Fitting a nanobody to a globin

The nanobody covers a mostly helical face of a globin from Myida, where histidines and small nonpolar side chains lie among lysines, an arginine and aspartates. Every structure and binding outcome here comes from computation, with nothing measured.

Target globin: MPADSRPEVEAPCASTGLLASQKVVIATSWAVMMENPTENGVEMFVRLFKNYPDVQGHFAKLSTLSVEELKRSPVLIAHAQKALAAINHLVDSLDEPGELVASIQNLAQDHQHRGVTSDDFKIVLSTLQSHLAHVLKDRYDDVTATAWKQCCDVIWSVVDADMNKNS

Starting nanobody: EVQLVESGGGLVQPGGSLRLSCAASGFTFSRYDLAWFRQAPGKEREFVAESSKDGNTDYGASVVGRFTMSRDDSKNTVYLQMNSLRAEDTAVYYCAAERDDDFWLGPEYWGQGTLVTVSS

Co-folded model of the target and the binder:
Amino acid sequence: MPADSRPEVEAPCASTGLLASQKVVIATSWAVMMENPTENGVEMFVRLFKNYPDVQGHFAKLSTLSVEELKRSPVLIAHAQKALAAINHLVDSLDEPGELVASIQNLAQDHQHRGVTSDDFKIVLSTLQSHLAHVLKDRYDDVTATAWKQCCDVIWSVVDADMNKNS
Amino acid sequence: EVQLVESGGGLVQPGGSLRLSCAASGFTFSRYDLAWFRQAPGKEREFVAESSKDGNTDYGASVVGRFTMSRDDSKNTVYLQMNSLRAEDTAVYYCAAERDDDFWLGPEYWGQGTLVTVSS
């Protein structure tokens, strides 16, 4: 009997370790964030600054703003929109590992020029996962959480390697 | 004197295309992230696209898949190719430049804008 009635065992991506099914879950859950990208981006940064005030210091014009002032700040709004666009680019590149890695390396270099460390990136990626859990509620199940953790761990590992290379 | 000069705006029908240009002078172009923003009547200014000095190009959710930004450091110019235009793309489009600094300060320089009107 031919084996064509059995599903193929998914092989993880060599670059990301993600299964094809995990890439789909990431894209589907991410699409919820992109329904309201400005609101979600701003709320994510407000959560970040509340929990990690030292990170707020990378934004000179924001360092003295209250939570209410932050939500209305044109500087934060623009940065949040850019941040969501950057993450969207990475999500859209999950099926193109060469492009994905290159994009993460470029992102790392831009942030390193501004004094942002790989530890700062880890904090931001953890905050992203917390915000996704908040937005998605019950839809942020164990499968979705596992996929995002693996994705964020890979992003961080590429950032860390790029920022610590000897050249 | 720093200048960012947008051009290429105009009236176009839905489904049409336009190409915007922004010529820059008076600063070290290669040290800046270049971006397009837009502001529709009665709305807040909205991020459209950014070409990072480090090589990434990123797009806002409302334009991804339809707009393409490019950057030519040899000509100190950025471009925005706008395809499949819709009425909601009607806005004044601004070029902006943000310097690579120890802090995120937001865009340091803004152009005066070029009007794009999408109407039948």

Numbering is sequential along each chain and follows no antibody scheme. All mutations are in the nanobody. Each mutant is made from and compared with the reference, the best design so far.

1. What happens with Y59->I in CDR2 plus F103->L and L105->P in CDR3? Prediction: binding is greatly impaired. Originally, Y59 grazes globin A85, F103 rests against globin H58 and A60, and the L105 backbone hydrogen-bonds to globin K61. The mutant cannot be placed reliably. Proline may distort the loop, though its effect is not isolated.

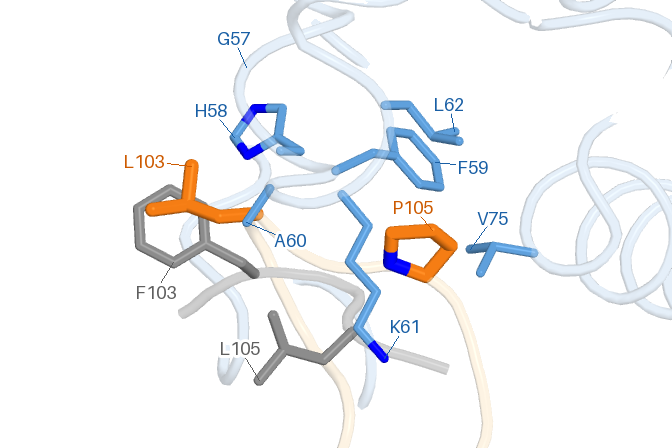
F103->L and L105->P overlaid on the reference pose near globin H58, A60 and K61, with old side chains gray, new ones orange and target residues blue. In every panel, a dashed line is a polar contact in that particular model; some don't hold up in repeat predictions, and the text doesn't count them.

2. How do N56->Q and T57->R in CDR2 fare with D102->N in CDR3? Prediction: the mutant comes out far behind. In the reference, N56 hydrogen-bonds to globin S103 and N106, the T57 backbone bonds to globin H89, and D102 is peripheral. No dependable complex emerges; longer side chains may fit poorly against these helices.

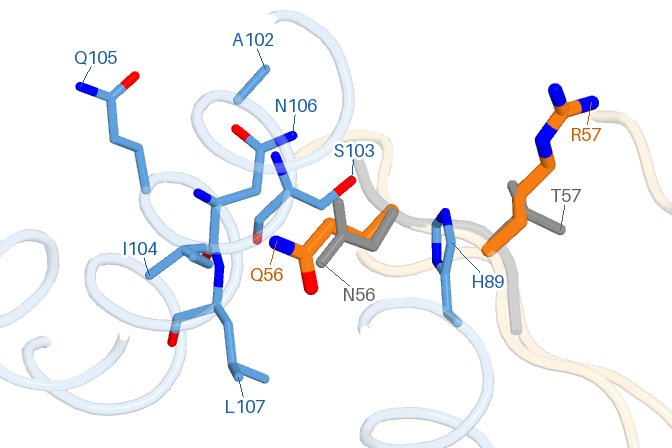
N56->Q and T57->R overlaid on the reference pose near globin H89, S103 and N106.

3. What about G55->N in CDR2 with D101->M in CDR3? Prediction: the effect is strongly negative. G55 only brushes globin N106, as D101 does globin H113 and R114. The mutant's placement is uncertain, and such faint contacts do not explain the loss.

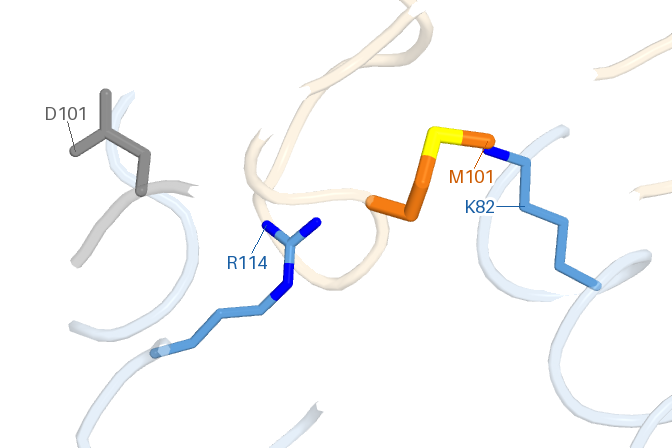
D101->M overlaid on the reference pose near globin K82 and R114.

4. What follows from D54->N in CDR2 with D100->V and D102->E in CDR3? Prediction: binding improves, and this mutant becomes the reference. Both D54 and D100 sit near the negative charge of globin D110. Neutral N54 hydrogen-bonds to globin D110 and H113, while the V100 and E102 backbones bond to globin H113 and R114, respectively. Relief of charge repulsion is a plausible reason, although the mutations share the credit.

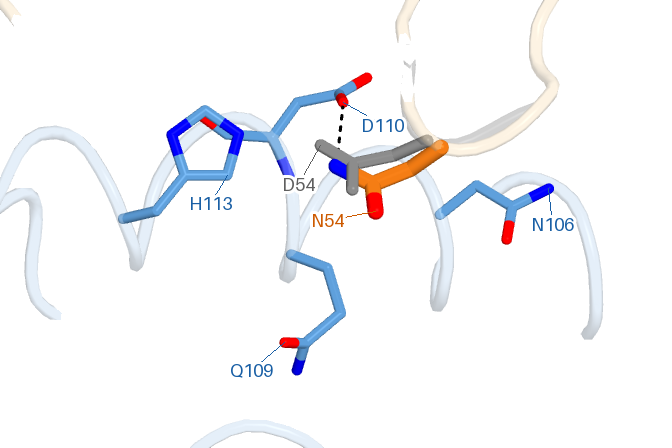
D54->N beside globin N106, Q109, D110 and H113.

5. How does CDR3 respond to R99->W and W104->Y? Prediction: the mutant binds much worse. Position 99 keeps its backbone bond to globin R114. W104 nestles among globin F59, H79, H111, R114 and V116; tyrosine adds a hydrogen bond to H111 but no longer reaches V116. The smaller ring may fill this site less well, though W99 could also contribute.

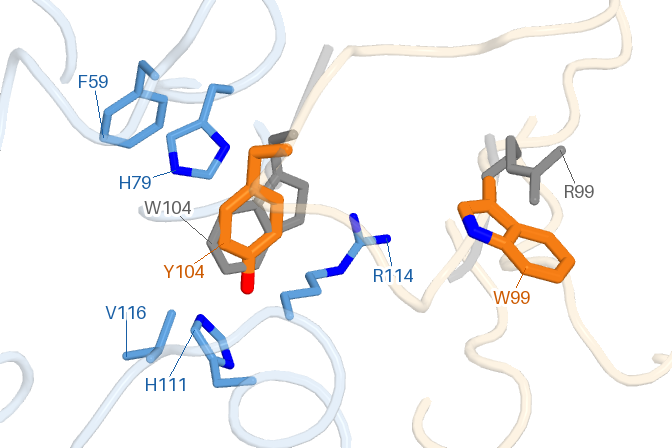
W104->Y and R99->W with globin F59, H79, H111, R114 and V116.

6. What if W104->Y comes with F103->I and, in CDR1, D33->W? Prediction: the effect is large and negative. W33 lies against globin D110 and R114 but gives up the salt bridge to R114. I103 trades globin H58, F59 and V116 for A60, and Y104 again misses V116. Lost charge pairing and reduced aromatic packing may both matter.

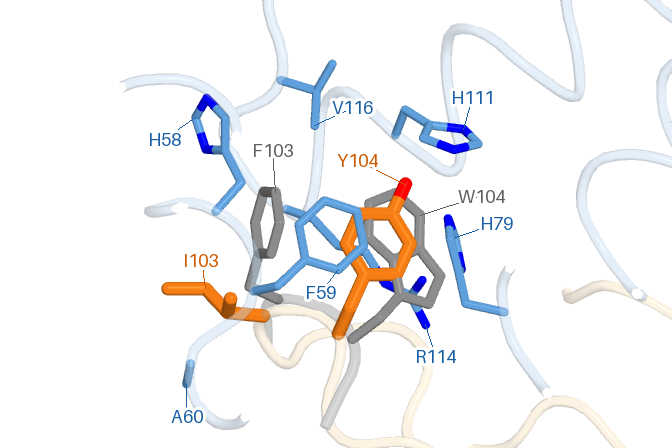
W104->Y and F103->I with globin H58, F59, A60, H111 and V116.

7. Where do T57->I and F103->Y leave the design? Prediction: far behind the reference. Position 57 loses its backbone bond to globin H89, and Y103 keeps globin H58 but loses F59 and V116. The backbone bonds from nanobody R99 and E102 to globin R114 also disappear, suggesting that CDR3 shifts.

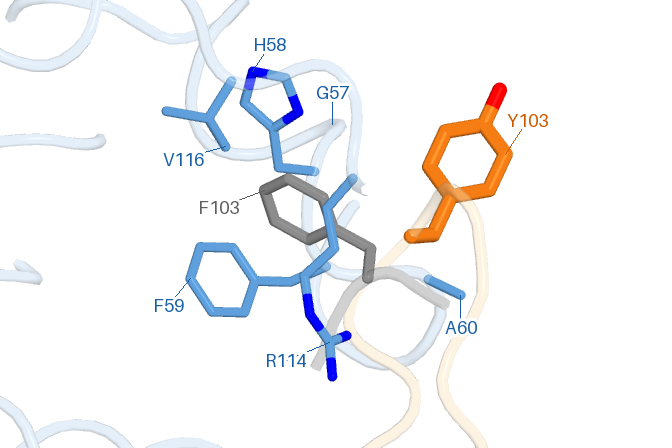
F103->Y near globin H58, F59, R114 and V116.

8. What do E98->D, F103->Y and W104->G do together in CDR3? Prediction: they severely impair binding. D98 keeps the salt bridge to globin K82 and adds one to R114, and Y103 extends its packing to globin R114 and G115. Glycine, however, gives up nearly everything the tryptophan touches, which probably outweighs those gains.

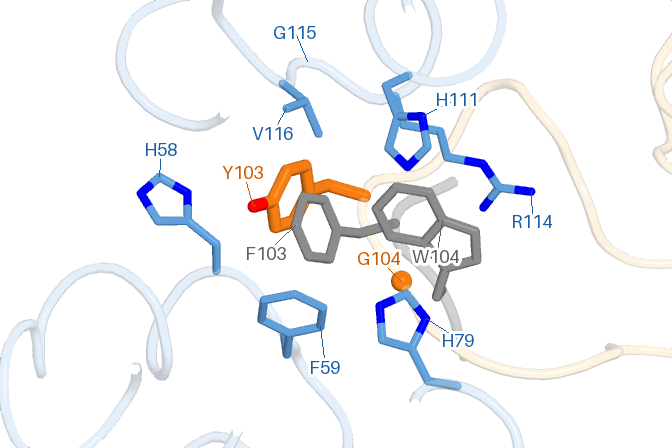
F103->Y and W104->G with globin H58, F59, H79, H111 and R114.

9. How does N56->E combine with L105->F? Prediction: this mutant binds far worse. E56 hydrogen-bonds to globin H89 and N106 but lacks asparagine's bond to the globin S103 backbone. F105 leans on globin A60, losing leucine's packing and backbone bond with K61. Either replacement may be too large for the original fit.

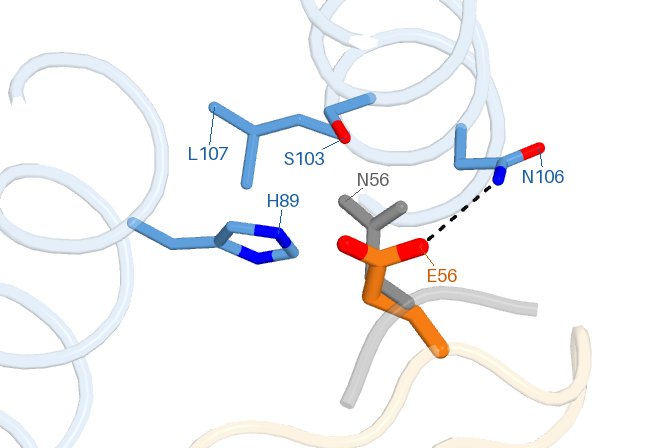
N56->E beside globin H89, S103, N106 and L107.

10. What comes of N56->Q and T57->D with G106->D in CDR3? Prediction: the effect is sharply negative. N56 and T57 link the reference to globin S103, N106 and H89, while G106 skims globin V75. With no trustworthy placement for the mutant, disruption of the CDR2 hydrogen bonds is only a possibility.

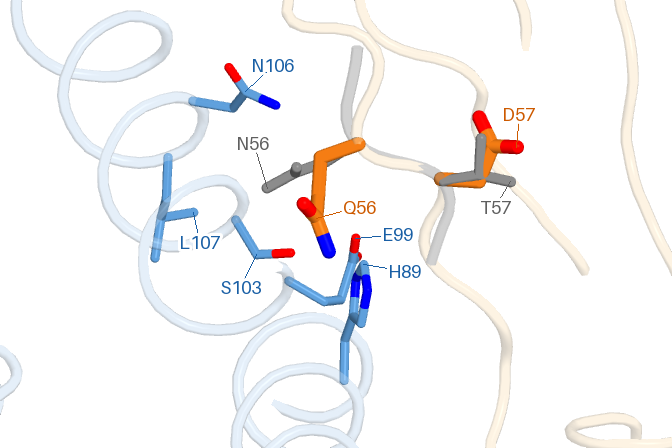
N56->Q and T57->D overlaid on the reference pose near globin H89, S103 and N106.

11. What about D58->E in CDR2 with W104->D? Prediction: the mutant comes out behind. E58 preserves packing against globin A85 and A86 and the hydrogen bond to H89. D104 leaves the tryptophan's site for globin K61, plausibly because a small charged group suits that site poorly. The contacts do not explain why this loss is milder than for the other W104 mutants.

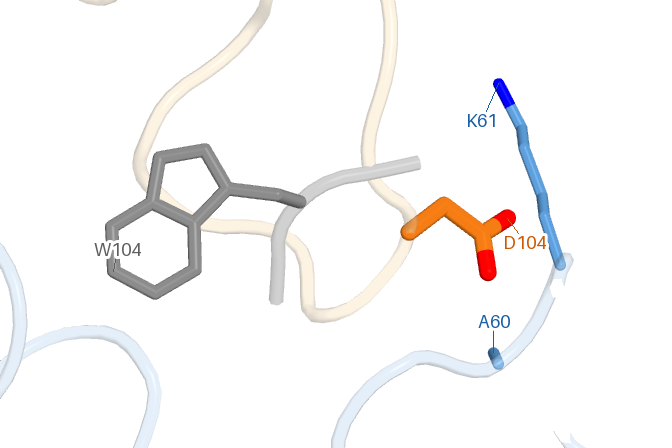
W104->D near globin A60 and K61, with the reference binder overlaid on the mutant's pose.

12. How do D33->Q, D58->F and R99->W affect the interface? Prediction: binding is heavily impaired. F58 adds packing against globin H89 and L107 but loses the hydrogen bond to H89. Q33 and W99 merely graze globin R114, where their predecessors supply a salt bridge and a backbone bond. Extra nonpolar contact seems a poor substitute for these polar links.

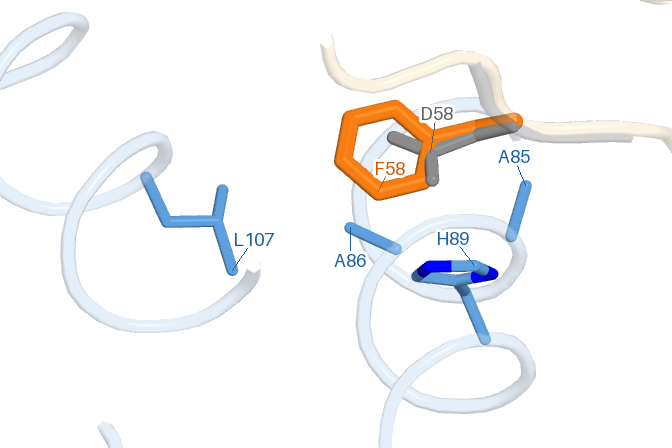
D58->F beside globin A85, A86, H89 and L107.

13. What is the effect of Y59->M with V100->Y? Prediction: it is strongly negative. Position 59 stays marginal beside globin A85. Y100 lies against globin H113 and R114 without valine's backbone bond to H113. Nanobody N54, N56 and D58 each lose contact with part of their site, so either mutation may unsettle CDR2.

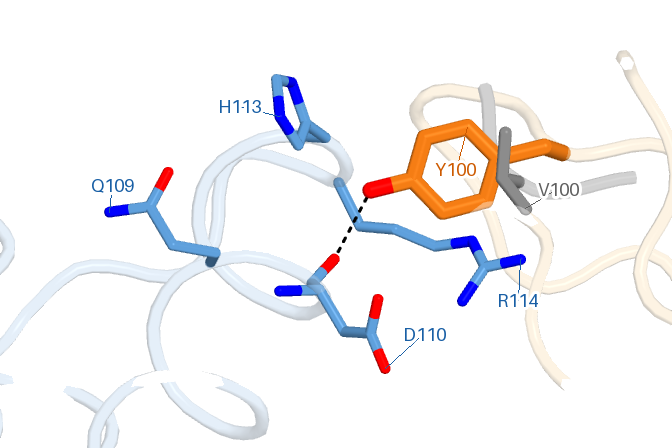
V100->Y near globin Q109, D110, H113 and R114.

14. What happens when F103->Y is paired with L105->T? Prediction: the mutant binds better and becomes the reference. Y103 retains packing against globin H58, F59 and V116, and T105 retains the packing and backbone bond with globin K61. Nanobody N56 gains contact with globin H89. Hydroxyl groups may suit this partly polar surface, but such similar contacts offer no clear explanation.

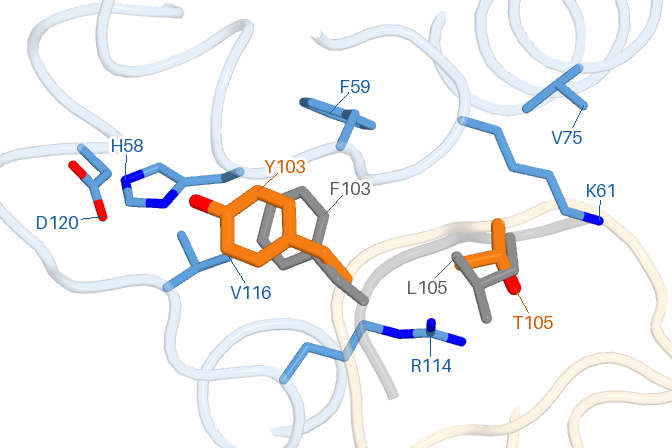
F103->Y and L105->T with globin H58, F59, K61 and V116.

15. How do T57->I, Y59->A and Y103->Q fare? Prediction: they impair binding. Positions 57 and 59 make little contact before or after. Q103 forms hydrogen bonds to globin G57 and R114 but loses the ring's packing against F59 and V116, which may be worth more.

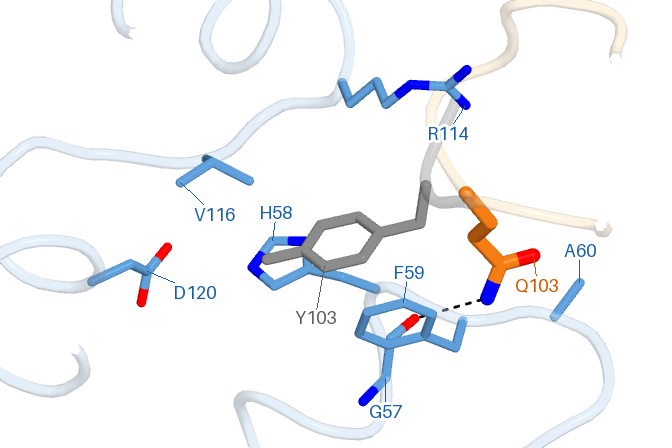
Y103->Q near globin G57, H58, F59, R114 and V116.

16. What do S52->Y and K53->I in CDR2 bring alongside D101->G? Prediction: the mutant falls far behind. Y52 presses against globin D110 in place of serine's hydrogen bond, and I53 loses lysine's hydrogen bond and packing with globin H113. Position 101 remains peripheral. This patch seems to prefer well-placed hydrogen-bond donors to added bulk or hydrophobicity.

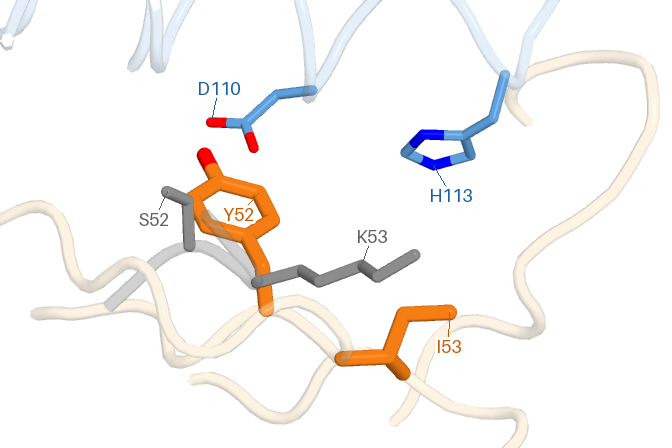
S52->Y and K53->I beside globin D110 and H113.

17. Where do Y59->D and Y103->H lead? Prediction: to much worse binding. Position 59 still only brushes globin A85. H103, like glutamine, bonds to globin G57 and R114 while losing F59 and V116, and nanobody N54 loses its hold on globin N106. Lost packing may contribute, as may a structural role for Y59 within the nanobody.

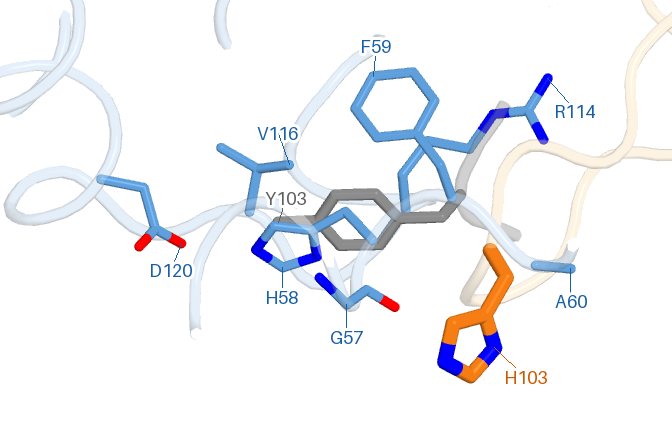
Y103->H near globin G57, H58, F59, R114 and V116.

The best design is mutant 14, which carries D54->N, D100->V, D102->E, F103->Y and L105->T. It is predicted to bind far better than the start, with a confidently modelled interface.

Final nanobody: EVQLVESGGGLVQPGGSLRLSCAASGFTFSRYDLAWFRQAPGKEREFVAESSKNGNTDYGASVVGRFTMSRDDSKNTVYLQMNSLRAEDTAVYYCAAERVDEYWTGPEYWGQGTLVTVSS

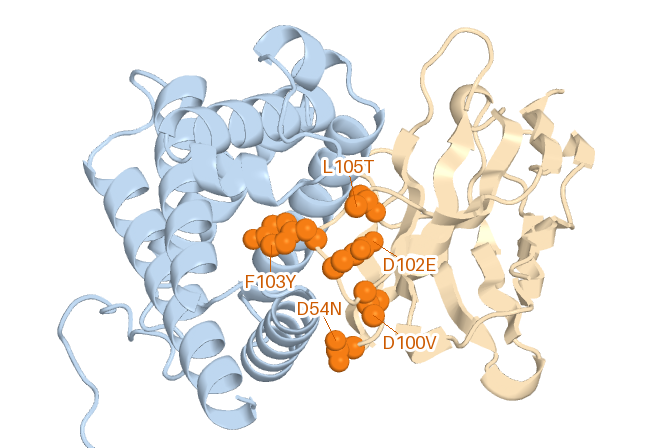
The whole final complex, with the globin pale blue, the nanobody pale orange and side chains that differ from the start as orange spheres.

Against this globin, the predictions favor aromatic packing from CDR3: tryptophan at 104 among globin F59, H79, H111, R114 and V116, and tyrosine at 103 accompanied by threonine at 105. In CDR2 they favor polar side chains, with S52, K53, N54, N56 and D58 hydrogen-bonding to the target helices. Neutral residues at 54 and 100 appear preferable near globin D110, while nanobody D33 pairs with globin R114, and nanobody E50 and E98 with globin K82. Framework F37 and F47 also pack around that lysine, although neither is varied.

The predictions disfavor mutants that shrink W104, lengthen N56, replace T57 or Y59, or trade polar links for bulk. Because every mutant combines mutations, each of these preferences remains an inference.